# Fitting a nanobody to the helices of a DUF4298 protein

How does a binder cover nonpolar side chains that lie among charged ones? On the helices of this bacterial DUF4298 domain-containing protein, leucine, isoleucine and methionine sit beside glutamate and lysine, and burying a charge without a partner is costly. The structures and outcomes described here are a structural model's predictions, plausible but untested.

Target sequence: MKATLTIEEFPIIRDALKREMALLEAKLQLIKEEVNGFEKRFNMSSSKFIQDFEQGILGDDQAFFEWWGLVRGAIKLEEKMSKIKAVLSS

Starting nanobody: QVQLVESGGGLVQPGGRLRLSCAASGFDFSSASMQWYRQSPGTERELVAAISHAGFLTDYGDSVKGRFTISRDNAKTTVYLEMNSLKPEDTATYYCSAKDGDRTYWGRGTQVTVSS

Numbering runs sequentially along each chain, without an antibody scheme. Substitutions are always in the nanobody, and each variant is compared with the parent sequence, the best design up to that point.

## CDR2 and its surroundings

What does S33T/H53P/A54S do? It is predicted to be very harmful. In CDR2, H53 hydrogen-bonds to the target's E25 and E78, and A54 rests against the target's L28 and E78; S33, in CDR1, has no stable contact. The variant cannot be placed reliably, perhaps because proline removes hydrogen-bond donors and constrains the loop.

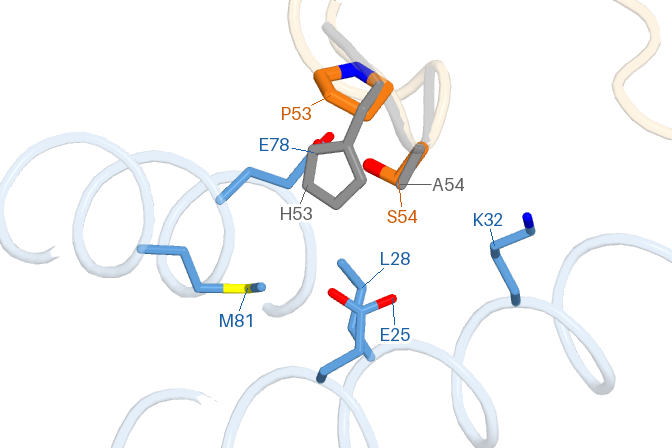
A54S and H53P overlaid on the parent's pose near E25, L28 and E78, with old side chains gray, new ones orange and target residues blue. Dashes in these pictures mark polar contacts in a single prediction; a bond that most other predictions lack is treated as absent in the text.

How does F56E/L57F fare? Computed binding goes down sharply. F56 lies against the target's L28, K32, V35, A74, I75 and E78, with L57 beside the target's E78 and E79. The model finds no convincing arrangement for the variant. Glutamate probably suits this largely nonpolar patch poorly, though the bulkier F57 may contribute.

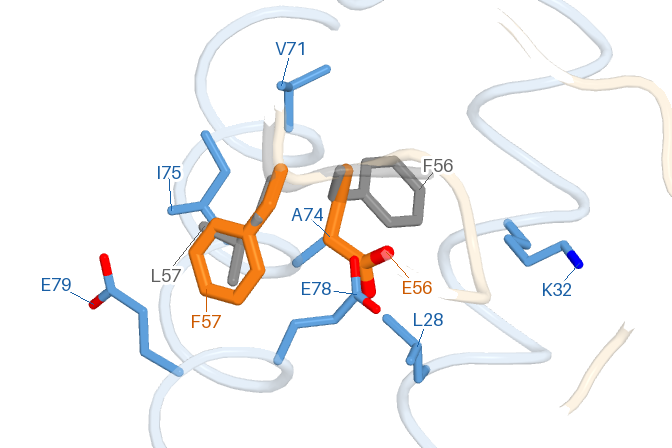
F56E and L57F overlaid on the parent's pose near the target's L28, I75, E78 and E79.

What about the milder S52T/F56Y/L57N? This is expected to hurt badly, and its position on the target is uncertain. It adds a methyl where S52 hydrogen-bonds to the target's E78, a hydroxyl to the F56 ring, and a polar amide in place of L57. Any could be responsible.

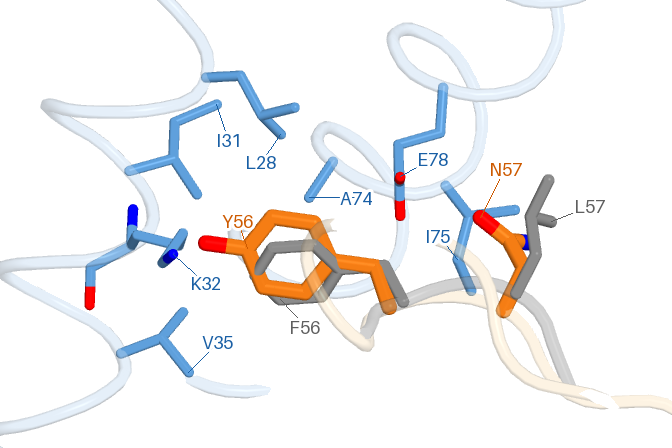
F56Y and L57N overlaid on the parent's pose near the target's L28, V35, I75 and E78.

And S52T alone? It is predicted to be severely damaging. Threonine keeps a hydroxyl that could bond to the target's E78, yet no dependable complex emerges. Its extra methyl may crowd the loop or turn the hydroxyl away. This substitution could by itself account for the previous result.

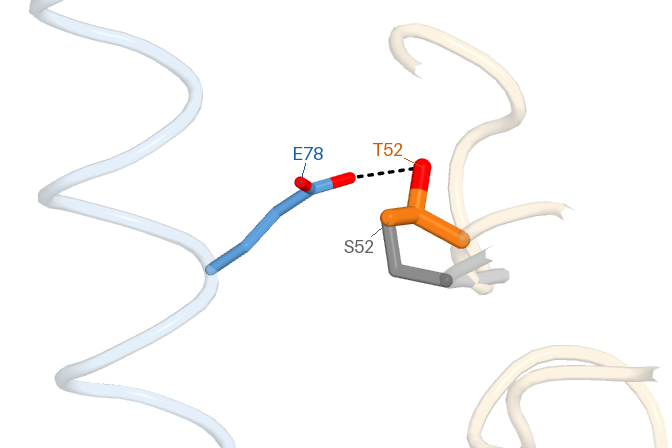
S52T beside the target's E78.

## The flanks of the site

What follows from S30R/A54F/L57I? The set is predicted to be helpful and becomes the parent sequence. F54 keeps alanine's contacts with the target's L28 and E78, reaches E25, Q29 and M81 too, and adds a backbone hydrogen bond to K32. I57 touches the target's E79 but not E78, while position 30 in CDR1 still has no lasting contact.

Nearby, the S31 backbone now bonds to the target's K85 and the H53 backbone to E78, although H53 loses its bond to E25. The ring's broader coverage is a plausible source of the gain, but no variant isolates it.

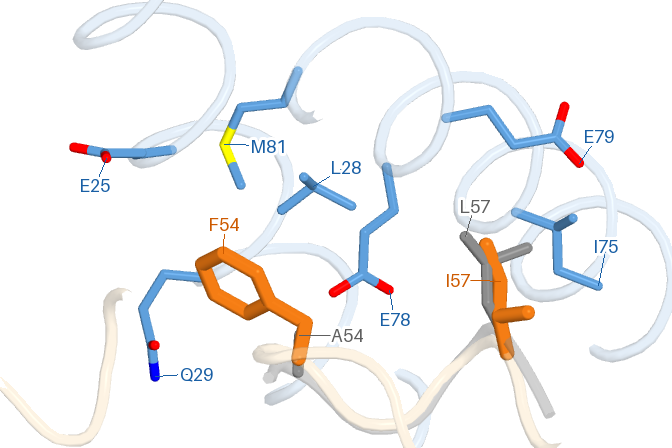
A54F and L57I near the target's E25, L28, Q29, E79 and M81.

Where does G55R/G101I lead? Computed binding goes down steeply. G55 in CDR2 only grazes the target's E78, and G101 in CDR3 only brushes S89. With no trustworthy placement for the variant, contacts explain little; the loops may need glycine's small size or backbone freedom.

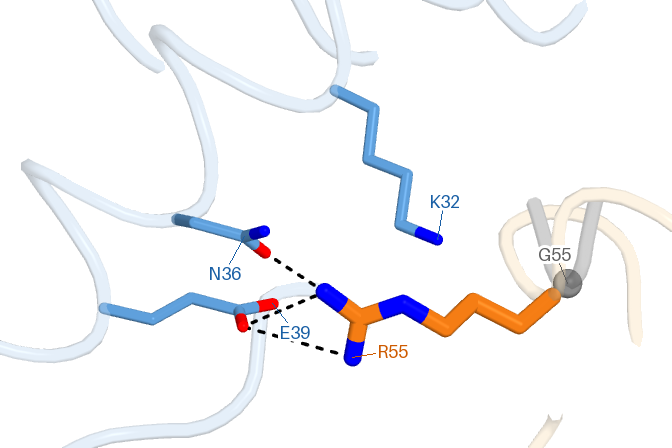
G55R near the target's K32, N36 and E39.

What happens with S31Y/H53F? The pair is predicted to be advantageous and is carried forward. S31 offered a backbone bond to the target's K85; Y31 instead lies against E25, M81 and K85 and hydrogen-bonds to E25. F53 retains histidine's backbone bond to the target's E78 and its contact with M81, and extends to S82 and K85. Both rings seem suited to covering methionine and the hydrocarbon part of lysine.

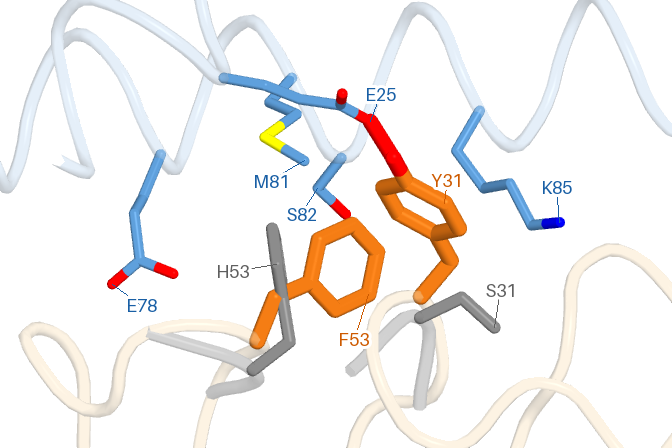
H53F and S31Y near the target's E25, E78, M81, S82 and K85.

## Around the target's L28 and E78

How is S52V/F53W/G55N received? It is predicted to be very damaging, leaving the complex poorly defined. Valine cannot make the S52 hydrogen bond to the target's E78, tryptophan needs more room than F53 beside M81, and asparagine is less flexible than G55. The threonine result makes position 52 a likely contributor.

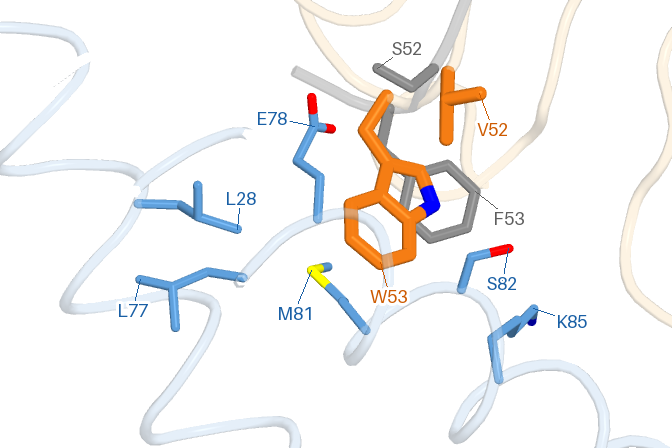
F53W and S52V overlaid on the parent's pose near the target's E78, M81 and K85.

What does G55A/F56T/I57T bring? It is expected to hurt a great deal. Small, polar threonines replace the F56 ring and I57, which in this parent rests on the target's I75, and G55 gains a methyl. The variant has no clear binding mode, plausibly because less nonpolar surface is covered.

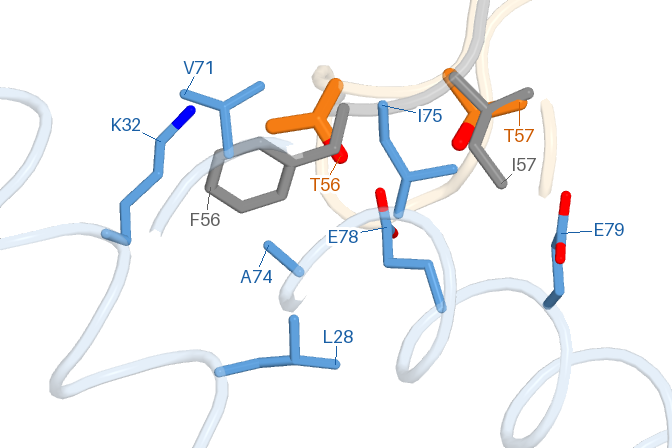
F56T and I57T overlaid on the parent's pose near the target's L28, A74 and I75.

What is the effect of F56D on its own? Computed binding goes down drastically, and the model cannot settle the nanobody on the site. Aspartate is too short to replace the ring across the target's L28, V35, A74 and I75, and brings negative charge near E78. Lost packing probably matters, since uncharged replacements also appear only in poor variants.

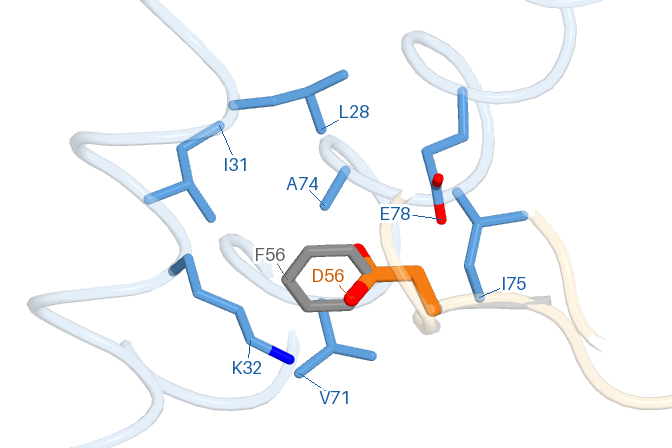
F56D overlaid on the parent's pose near the target's L28, A74, I75 and E78.

How about F54W/G101S/D102E? The combination is predicted to be very harmful. W54 still meets the target's L28, Q29 and E78 and leans on K32, but loses the M81 contact and the backbone bond to K32. Y31 and F53 also leave the target's M81, and Y31 leaves K85. In CDR3, faint contacts with the target's K85, S89 and S90 fade. The larger ring may displace its neighbors, though the CDR3 substitutions could share the blame.

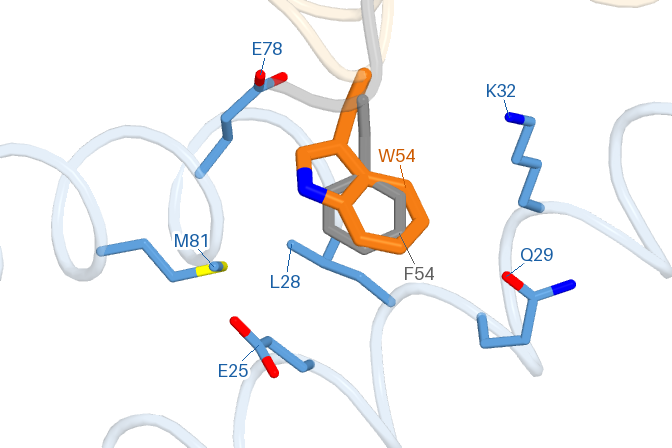
F54W near the target's L28, Q29, K32, E78 and M81.

What comes of S52H/F54N/F56V? It is expected to hurt severely, with no credible fit to the site. Histidine is much bulkier than the serine that bonds to the target's E78, while asparagine and valine remove both rings touching the target's L28. Crowding and lost packing are both possible causes.

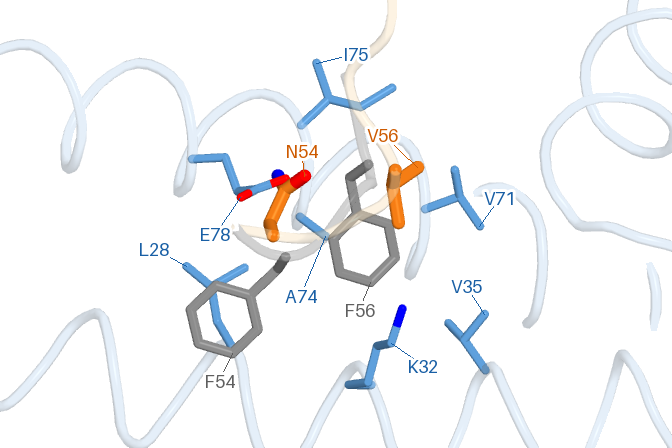
F56V and F54N overlaid on the parent's pose near the target's L28, K32, V35 and E78.

## CDR1 and the neighboring loops

What does Y31F/G101K/D102H change? Computed binding goes down heavily, and the docking becomes unreliable. F31 lacks the hydroxyl with which tyrosine can bond to the target's E25. The CDR3 substitutions also make that loop more positive near the target's K85, so the loss cannot be assigned to the hydroxyl alone.

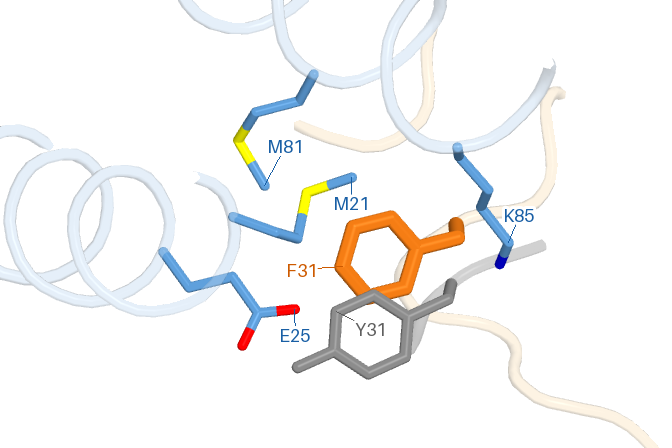
Y31F near the target's M21, E25, M81 and K85.

How does Y31V/G55Y/F56Y turn out? It is predicted to be strongly damaging, with no well-supported placement. Valine probably cannot span the target's E25, M81 and K85 as Y31 does. Meanwhile CDR2 must accommodate a ring in place of G55 and a hydroxyl at the nonpolar patch that F56 covers.

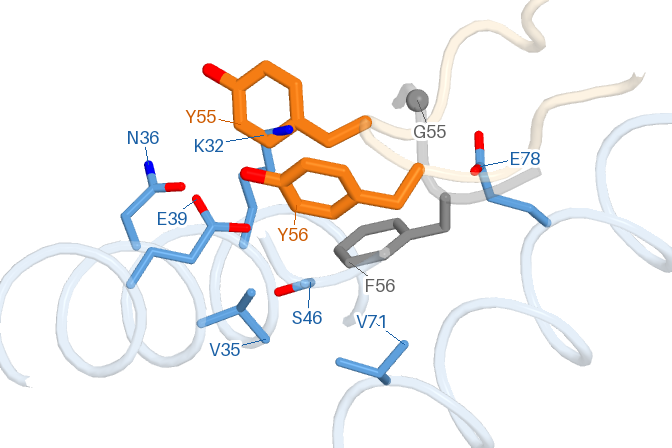
F56Y and G55Y overlaid on the parent's pose near the target's K32, V35, N36 and E78.

What is the result of F54N/F56L/I57K? It is expected to hurt greatly, and the model is unsure where the nanobody sits. Leucine keeps position 56 nonpolar but has less surface, N54 gives up the ring against the target's L28 and M81, and K57 brings charge beside the target's I75. Leucine's own effect remains unknown.

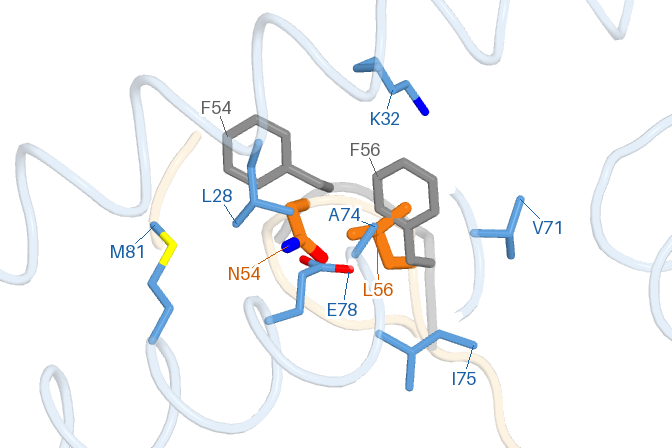
F56L and F54N overlaid on the parent's pose near the target's L28, I75, E78 and M81.

And Y31W/F53L? The pair is predicted to be very harmful. W31 keeps contact with the target's E25, M81 and K85, adds M21 and a backbone bond to K85, but loses the hydrogen bond to E25. L53 retains only the backbone bond to the target's E78, letting go of M81, S82 and K85. The new contacts apparently fail to offset these losses.

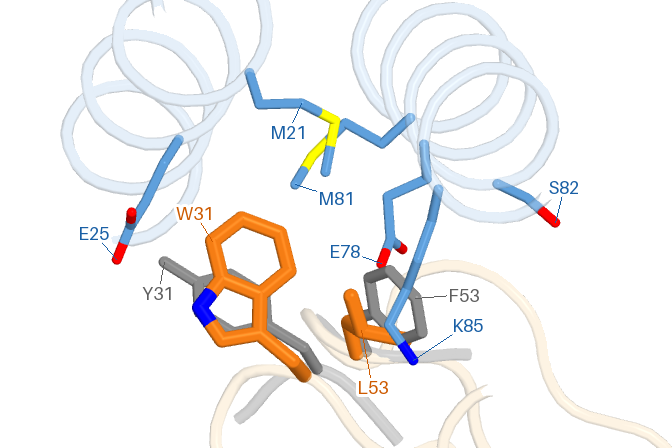
Y31W and F53L near the target's M21, E25, M81, S82 and K85.

What does S33T do alone? It is predicted to be helpful and is kept. Neither serine nor threonine holds a contact with the target here, so direct contacts do not explain the gain; threonine may support the loops. This hints that H53P or A54S caused the loss in the first variant, although the parent sequence differed.

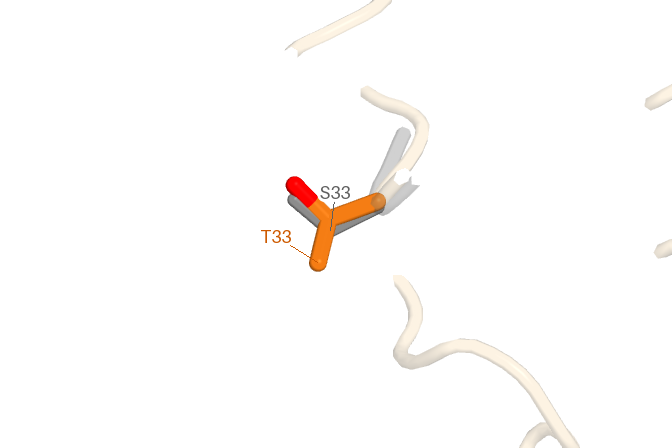
S33T, with no target residue close enough to be drawn.

## What the target wants

This last variant is the best overall, with computed binding far above the start and a confidently modelled interface. It carries S30R/S31Y/S33T/H53F/A54F/L57I.

Final nanobody: QVQLVESGGGLVQPGGRLRLSCAASGFDFRYATMQWYRQSPGTERELVAAISFFGFITDYGDSVKGRFTISRDNAKTTVYLEMNSLKPEDTATYYCSAKDGDRTYWGRGTQVTVSS

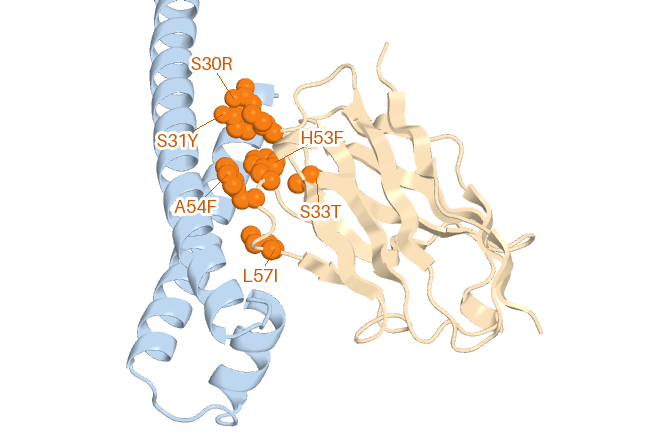
The final complex, with the target pale blue, the nanobody pale orange and side chains that differ from the start as orange spheres.

The predictions favor an aromatic face organized around the target's E78, which takes hydrogen bonds from S52 and the backbones of F53, F54 and F56. The F56 ring covers the target's L28, V35, A74 and I75, with nonpolar I57 beside it. F54 spans the target's L28 and M81, F53 covers M81, S82 and K85, and Y31 combines packing with a hydrogen bond to E25. Complementary charges finish the edges: in the final model, R30 forms a salt bridge with the target's E25, and D100 with K85. Behind the interface, threonine is preferred to serine at 33.

The clearest things to avoid are enlarging S52, even to threonine, and replacing F56 with an acid. The predictions also discourage other replacements of F56, tryptophan at 31, 53 or 54, and replacing G55 or G101, though these were tried only in combinations.